Q: Which surface of the ribonuclease VapC, from Devosia, does this nanobody cover? These are the two chains, each numbered straight through from its first residue, so the nanobody numbers follow no antibody scheme.
Target, VapC: MIALDTNVLARLLVGDDEKQARAAQHLIAQHDSTDPIFVGREVIIELVWLLTARYEYPVDAVRAALDGLFMSANLAIEDEEMIKAAVYLAERTGADIADAIISAIAAQEGCAKIMTFDKDAAKRISGMELLA
Binder, starting nanobody: QVQLVESGGGLVQAGGSLRLSCAASGIISSINIMGWYRQAPGKERELVAGIIINMGITYYADSVKGRFTISRDNAKNTVYLQMNSLKPEDTAVYYCAAIVYRDEVTEYWGQGTQVTVSS

Modelled complex:
Amino acid sequence: MIALDTNVLARLLVGDDEKQARAAQHLIAQHDSTDPIFVGREVIIELVWLLTARYEYPVDAVRAALDGLFMSANLAIEDEEMIKAAVYLAERTGADIADAIISAIAAQEGCAKIMTFDKDAAKRISGMELLA
Amino acid sequence: QVQLVESGGGLVQAGGSLRLSCAASGIISSINIMGWYRQAPGKERELVAGIIINMGITYYADSVKGRFTISRDNAKNTVYLQMNSLKPEDTAVYYCAAIVYRDEVTEYWGQGTQVTVSS
């Protein structure tokens, strides 16, 4: 089983390098649900940041891109159900998608709370508490 | 440079339908996102729907999900917005937008087309 780096997913989604986008598409097409390509949860978090900060995707486009990845039988995404739940929670609360995923990971590890200096994150994510 | 031309706006009764079109021309090979935004008098411009061109992935504002459908004609570089079950609150100027990635992010906007939904 092989894995993808974040930049391969970005080229596939954004297509800002036509040659690399075609290479990414070709690689993924060589796999199916019986031999899927691994995508780590850290890659998903980096991808969210990359699409948001570098490519300035609106949040709805980032969510749609992630949903597209979740629906792919060719990809095996680490902790997919937890990540889906975090993305859904971010949508309903208006919270940052990456913060929601970070919170979900901490909860999975049994953490009681996450301390943050980010007032908006503390307000929108019940597991996050402002460090005063 | 990218040019965007909207068409299809007009006056329609509540519950009715309209189809908006946006044709892109110029240097269009670098367009990553095309979409529709709207602005009602006295309000901020808001997202209606968009499409990530390279993957054909569509997305919608909550207020229009299930009623509006964005689609693309790849051969003509045209995106459509099928608007069904229109409500008076859908009344706005609708703008087509394209986001281009080259050295930096560039946004292109059409001139807008008026949609008016009477009760």

A: It covers a patch built from helices and the loops beside them. One side is the target's Leu12, Leu13 and Val14, running into Gly15 and Asp16. The other is Arg54 to Pro58, with Tyr55 and Tyr57 prominent, followed by Asp60, Ala61 and Ala64. The surface is therefore largely apolar and aromatic, with charges around it. Every structure and every binding outcome discussed here is computed; none has been measured.

Q: And how does the starting nanobody meet it?

A: Mostly through CDR2. The binder's Ile52, Met55, Ile57 and Tyr59 lie against apolar parts of the target, while its Asn54 hydrogen-bonds to the backbone of the target's Leu12. From CDR1, Ile33 touches the target's Tyr57. From CDR3, Tyr101 and Val105 reach the target's Tyr55. The framework adds Leu47, against Asp60, and Lys65, which forms a salt bridge with Glu91.

Q: Start with Y59R in CDR2. Is the binding of the nanobody to VapC higher or lower after it?

A: Lower, and by a large margin, according to the prediction. The starting design remains the running best. Its Tyr59 rests on the target's Pro58, Asp60, Ala61 and Ala64. With Arg there, the model finds no placement it trusts, so there are no new contacts to read. A likely reason is that a charged, flexible chain replaces an aromatic ring over a mainly apolar spot.

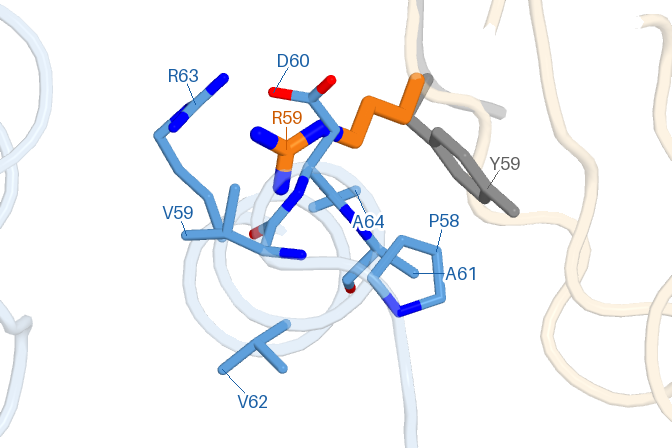
Y59R, with the old Tyr in gray and the new Arg in orange, laid onto the earlier design's pose beside the target's Pro58, Asp60, Ala61 and Ala64 in blue. Each close-up shows one of several predicted models, with close polar atoms joined by dashes; the text goes by what most predictions agree on, which may be fewer bonds.

Q: What's the binding verdict on I57G, also in CDR2?

A: Unfavorable: much weaker binding is predicted, and the mutation is dropped. The binder's Ile57 sits against the target's Ala64. Gly has no side chain to put there, and the predicted complex loses its reliable arrangement. The lost apolar contact probably contributes, though one small contact hardly accounts for so large a drop.

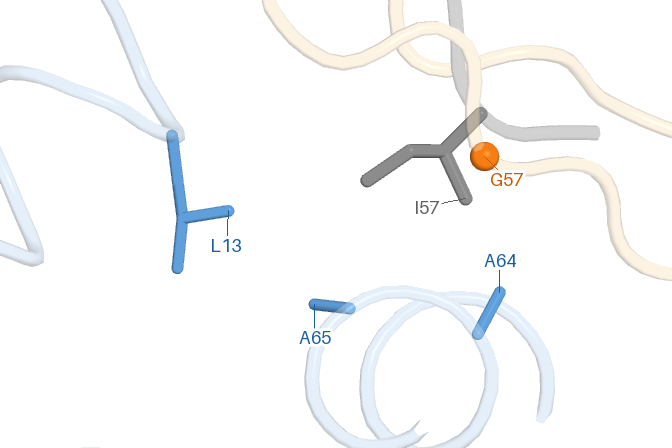
I57G, shown near the target's Leu13, Ala64 and Ala65.

Q: Thinking about N32R in CDR1. Worth it?

A: Probably, yes. A clear gain in binding is predicted, and N32R becomes part of the running best. Asn32 only grazes the target's Val14 and Tyr57. Arg32 lies against Val14, Asp16 and Tyr57, and its side chain hydrogen-bonds to the backbone of Gly15. The longer, positively charged chain plausibly suits a site that offers both an acidic residue and an exposed backbone.

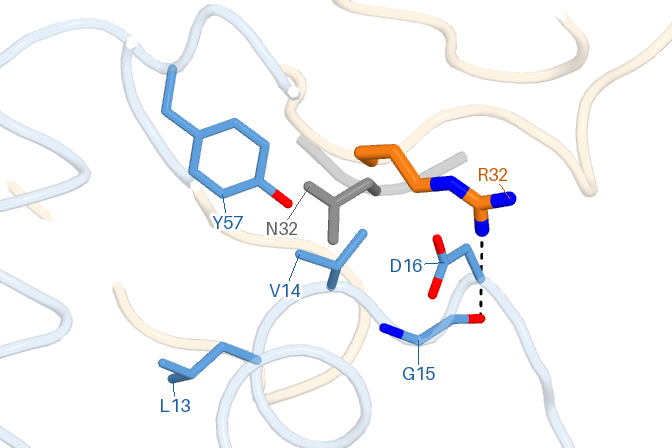
N32R, shown with the target's Val14, Gly15, Asp16 and Tyr57.

Q: True or false: with Y101F in CDR3, the nanobody no longer binds VapC as well as the running best.

A: True; it is predicted to bind far less well, so Tyr101 stays. Tyr101 packs against the target's Tyr55, and Phe would keep the aromatic ring while losing only the hydroxyl. Even so, the model offers no dependable pose. That points to the hydroxyl mattering, but the contacts of the running best show no hydrogen bond from it, so the size of the loss is unexplained.

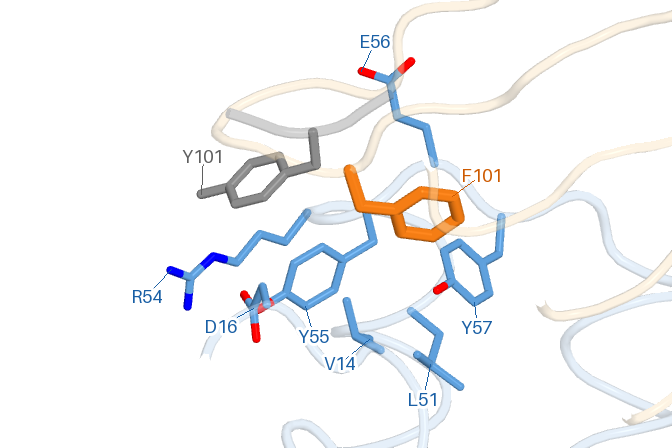
Y101F, laid onto the earlier design's pose, with the target's Arg54, Tyr55 and Glu56 among the residues drawn.

Q: Quick sanity check on I52V together with Y101D: gain, loss, or wash?

A: Loss, and a large one by prediction; neither mutation is kept. Ile52, in CDR2, touches the target's Tyr57 and Ala61, and Val would be only slightly smaller. Y101D is the more drastic swap, putting a small acid where an aromatic ring met Tyr55. No trustworthy pose comes back, and the pair was not separated, so the blame can't be assigned. Still, Tyr101 has already proved sensitive to a much milder change.

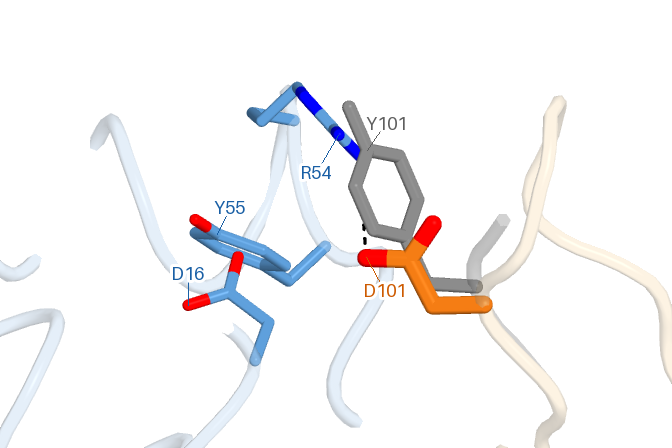
Y101D, from the design that also carries I52V, near the target's Asp16, Arg54 and Tyr55.

Q: Back to position 59, this time with Y59G. Is binding higher or lower?

A: Lower again, with a large predicted drop, and Tyr59 is retained. In the running best it covers the target's Asp60, Ala61 and Ala64. Gly leaves that area bare, and the modelled complex becomes unreliable. Arg failed here with a long chain and Gly fails with none, which suggests that the aromatic surface itself is what counts.

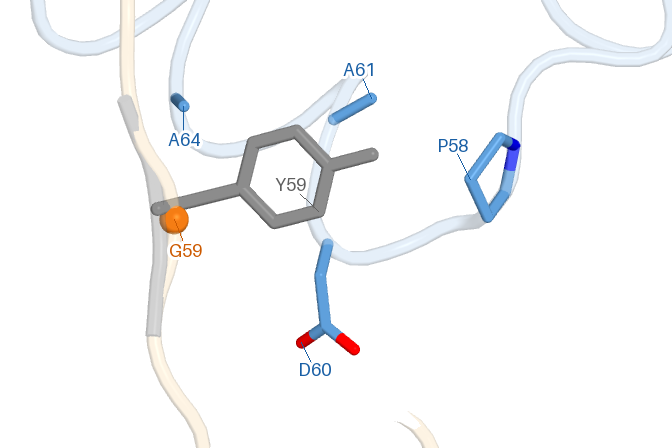
Y59G, laid onto the earlier design's pose, with the target's Pro58, Asp60, Ala61 and Ala64.

Q: What's the binding verdict on M55F in CDR2 combined with V105N in CDR3?

A: Unfavorable: binding is predicted to be much weaker, and both mutations are set aside. Met55 nestles against the target's Leu12 and Leu13, and Val105 against Tyr55 and Glu56. Phe is bulkier and more rigid than Met, while Asn swaps an apolar side chain for a polar one. Either could hurt, but with no confident structure and no separate test, the cause stays open.

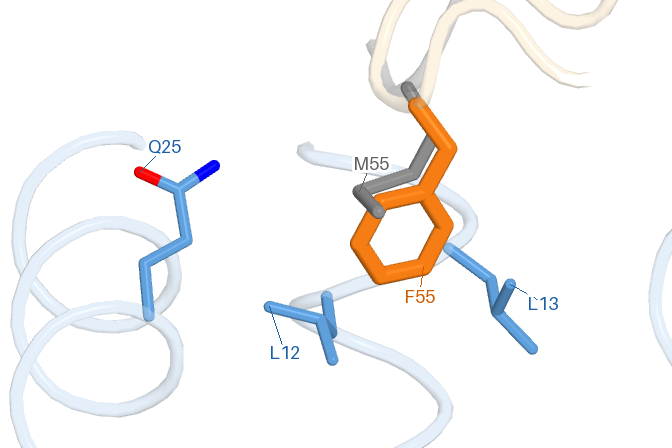
M55F, from the design that also carries V105N, beside the target's Leu12, Leu13 and Gln25.

Q: Thinking about V105A on its own. Worth it?

A: Not for binding; no real change is expected, and the running best keeps Val105. Ala105 still touches the same two target residues, Tyr55 and Glu56, and the binder's Tyr101 now also rests on Arg54. Trimming the side chain seems to cost little because a small apolar group is enough to keep those contacts.

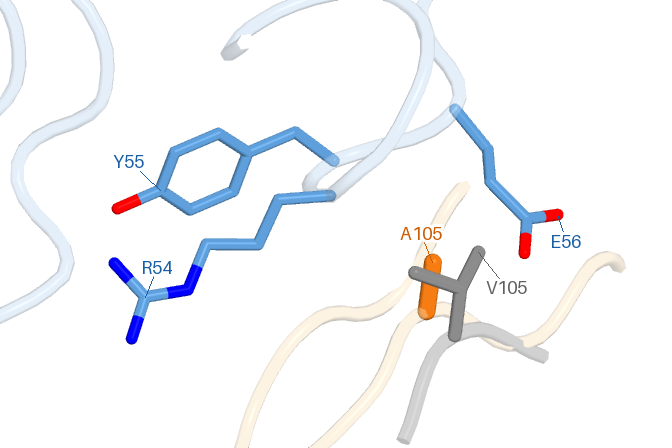
V105A, shown with the target's Arg54, Tyr55 and Glu56.

Q: True or false: with I99L in CDR3, the nanobody no longer binds as well as the running best.

A: False; it is predicted to bind better, and Leu99 is carried forward. Ile99 only skims the target's loop from Tyr55 to Pro58, whereas Leu99 settles against Tyr57. The two side chains are equally apolar and have the same number of atoms, so the benefit presumably comes from the different branching, which lets Leu meet the aromatic ring more fully.

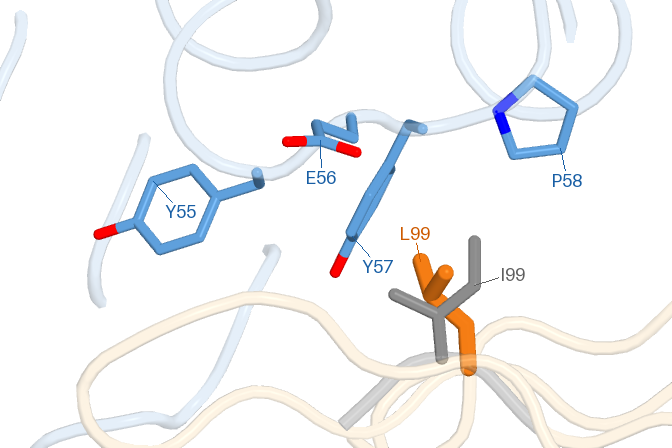
I99L, near the target's Tyr55, Glu56, Tyr57 and Pro58.

Q: Quick sanity check on L99M at that same position: gain, loss, or wash?

A: Loss, and a large one in the predictions, so Leu99 stays. Met99 keeps the contact with the target's Tyr57 and adds one with Glu56, while the binder's Arg32 loses its packing on Tyr57. That loss may be part of the story, but the contacts alone do not explain so steep a fall.

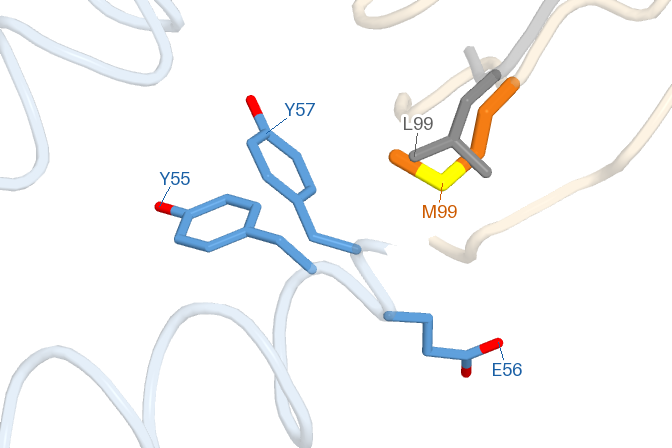
L99M, with the target's Tyr55, Glu56 and Tyr57.

Q: Now N54F in CDR2 together with V105A. Is binding higher or lower?

A: Higher, by a large predicted margin, and both mutations join the running best. Asn54 hydrogen-bonds to the backbone of the target's Leu12 and touches Val14 and Gly15. Phe54 gives up that bond and spreads over Leu12, Gly15, Ala21 and Gln25. Ala105 keeps its contact with Glu56, and Tyr101 gains one with Arg54. V105A alone was neutral in an earlier background, so N54F is the likelier source of the gain, probably through its larger apolar surface.

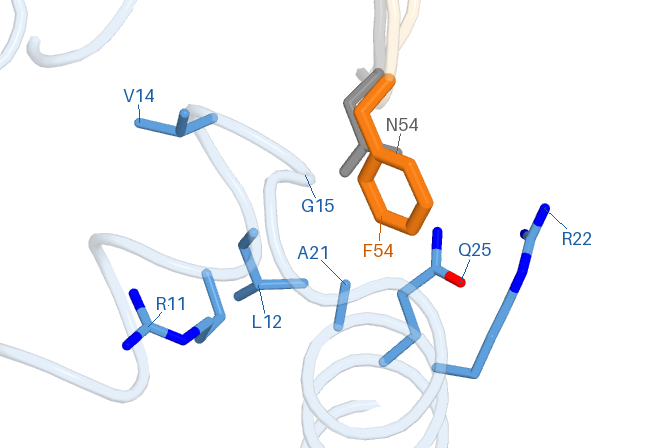
N54F, from the design that also carries V105A, with the target's Leu12, Gly15, Ala21 and Gln25 among the residues drawn.

Q: What's the binding verdict on Y59E with Y101H?

A: Unfavorable: much weaker binding is predicted, and both tyrosines are kept. Tyr59 still covers the target's Asp60, Ala61 and Ala64, and Tyr101 now hydrogen-bonds to Arg54 as well as packing on Arg54 and Tyr55. Glu would bring a negative charge close to Asp60, a plausible source of repulsion. The pose is again unreliable, and the two effects can't be told apart.

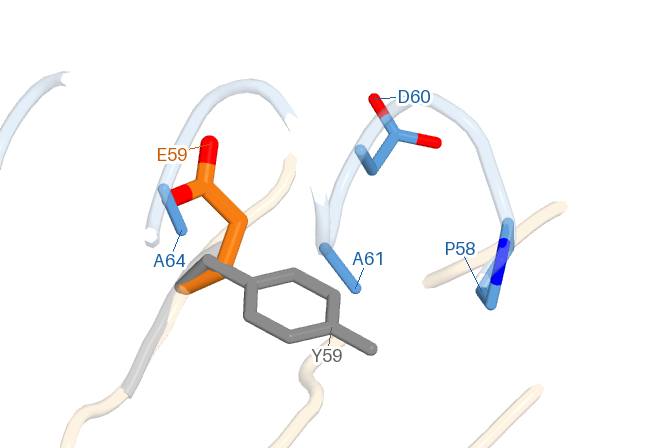
Y59E, from the design that also carries Y101H, laid onto the earlier design's pose near the target's Pro58, Asp60, Ala61 and Ala64.

Q: Thinking about L99N with Y101D. Worth it?

A: Probably not; binding is predicted to fall a long way, and the running best is unchanged. Asn99 merely brushes the target's Glu56 and Pro58, losing Leu99's hold on Tyr57. Asp101 gives up the contacts with Arg54 and Tyr55 and sits near Asp16, where like charges should repel. Arg32 also loses its hydrogen bond to Gly15. New contacts from the binder's Met55 and Thr106 do not make up for this, and the share of each mutation is unknown.

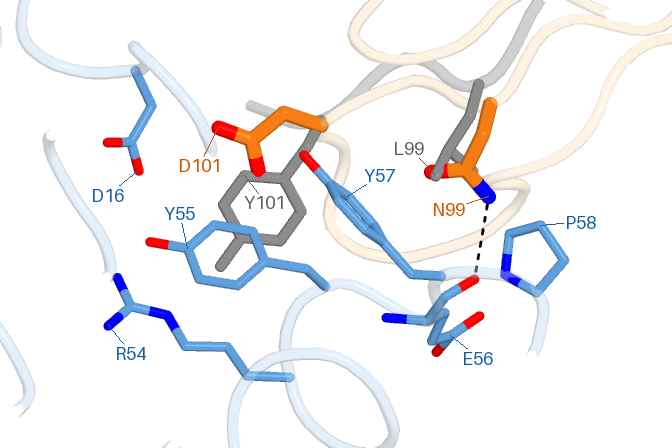
L99N and Y101D, shown with the target's Asp16, Arg54, Tyr55, Glu56 and Tyr57 among the residues drawn.

Q: True or false: with R32K, the nanobody no longer binds as well as the running best.

A: True; it is predicted to bind less well, so Arg32 stays. Lys32 still lies against the target's Val14 and Asp16, and even touches Tyr57, but the hydrogen bond to the backbone of Gly15 is gone. Since the positive charge is preserved, that missing bond is the likeliest reason.

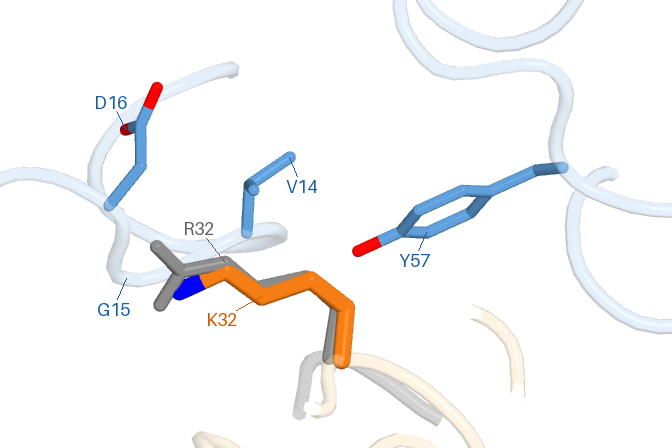
R32K, near the target's Val14, Gly15, Asp16 and Tyr57.

Q: Quick sanity check on F54N with A105P: gain, loss, or wash?

A: Loss, by prediction, and neither is adopted. Asn54 recovers the hydrogen bond to the backbone of Leu12 and touches Val14 and Gly15, but the broad cover over Ala21 and Gln25 disappears. Pro105 touches Tyr55 and Glu56, so contacts at that position are not lost. The smaller apolar footprint at 54 probably matters, though the effect of Pro was not isolated.

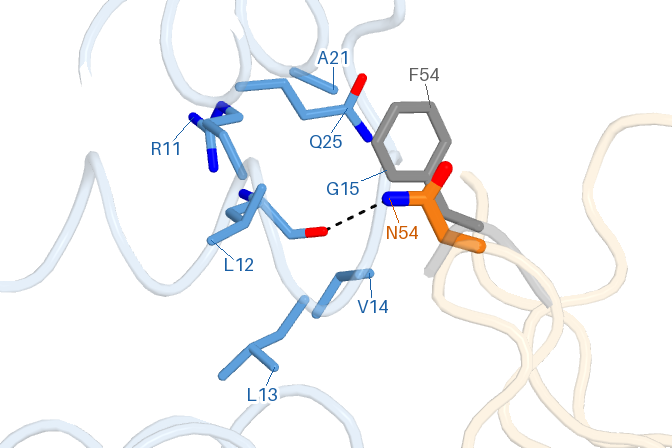
F54N, from the design that also carries A105P, with the target's Leu12, Val14, Gly15, Ala21 and Gln25 among the residues drawn.

Q: And F54N with T58P, both in CDR2. Is binding higher or lower?

A: Lower, the model predicts, and the running best stands. Position 58 just grazes the target's Ala64 with either residue. Asn54 again trades the wide apolar contact for the hydrogen bond to Leu12, and Met55 picks up Leu13. Both designs that return Asn to position 54 are predicted to be weaker, which fits a preference for Phe, although each carried a second mutation.

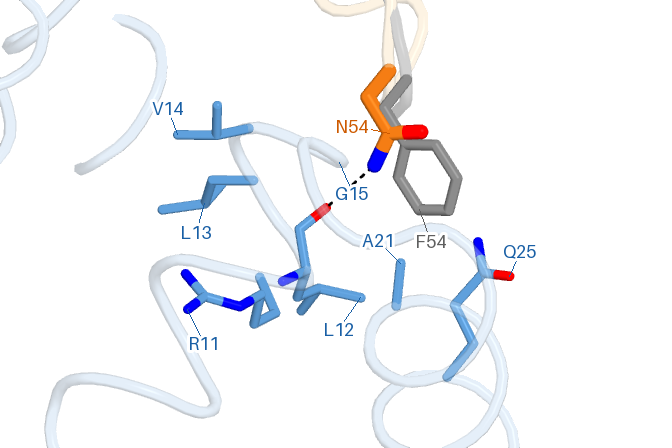
F54N, from the design that also carries T58P, with the target's Leu12, Val14, Gly15, Ala21 and Gln25 among the residues drawn.

Q: Which design comes out on top overall?

A: The one carrying N32R, I99L, N54F and V105A, predicted to bind far better than the starting nanobody.
Best design: QVQLVESGGGLVQAGGSLRLSCAASGIISSIRIMGWYRQAPGKERELVAGIIIFMGITYYADSVKGRFTISRDNAKNTVYLQMNSLKPEDTAVYYCAALVYRDEATEYWGQGTQVTVSS

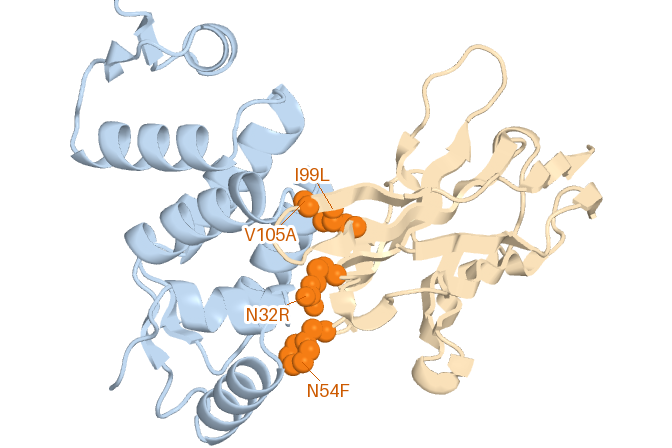
The whole complex, with VapC in pale blue, the nanobody in pale orange, and the side chains that differ from the start as orange spheres.

Q: So what does this target want from a binder?

A: The predictions favor broad apolar and aromatic contact, with a few well-placed polar groups. At 59, keep Tyr over Asp60, Ala61 and Ala64: Arg and Gly each fail alone, and Glu fails in a pair. At 101, keep Tyr against Tyr55 and Arg54, since even Phe is predicted to be costly; Asp and His fare badly too, though only in pairs. At 54, a large aromatic such as Phe looks better than Asn across Leu12, Gly15, Ala21 and Gln25, with some doubt because other mutations always came along.

At 32, Arg is favored for its charge near Asp16 and its hydrogen bond to the backbone of Gly15; Lys supplies only the charge. At 99, Leu suits Tyr57 better than Ile or Met do. At 57, an apolar side chain should remain against Ala64. Position 105 tolerates Val or Ala, while Asn and Pro there were never tested alone. Ile52 and Met55 make useful-looking apolar contacts, but their own importance is unresolved.

What to avoid is stripping side chains from the centre of CDR2, or placing acids near the target's Asp16 and Asp60.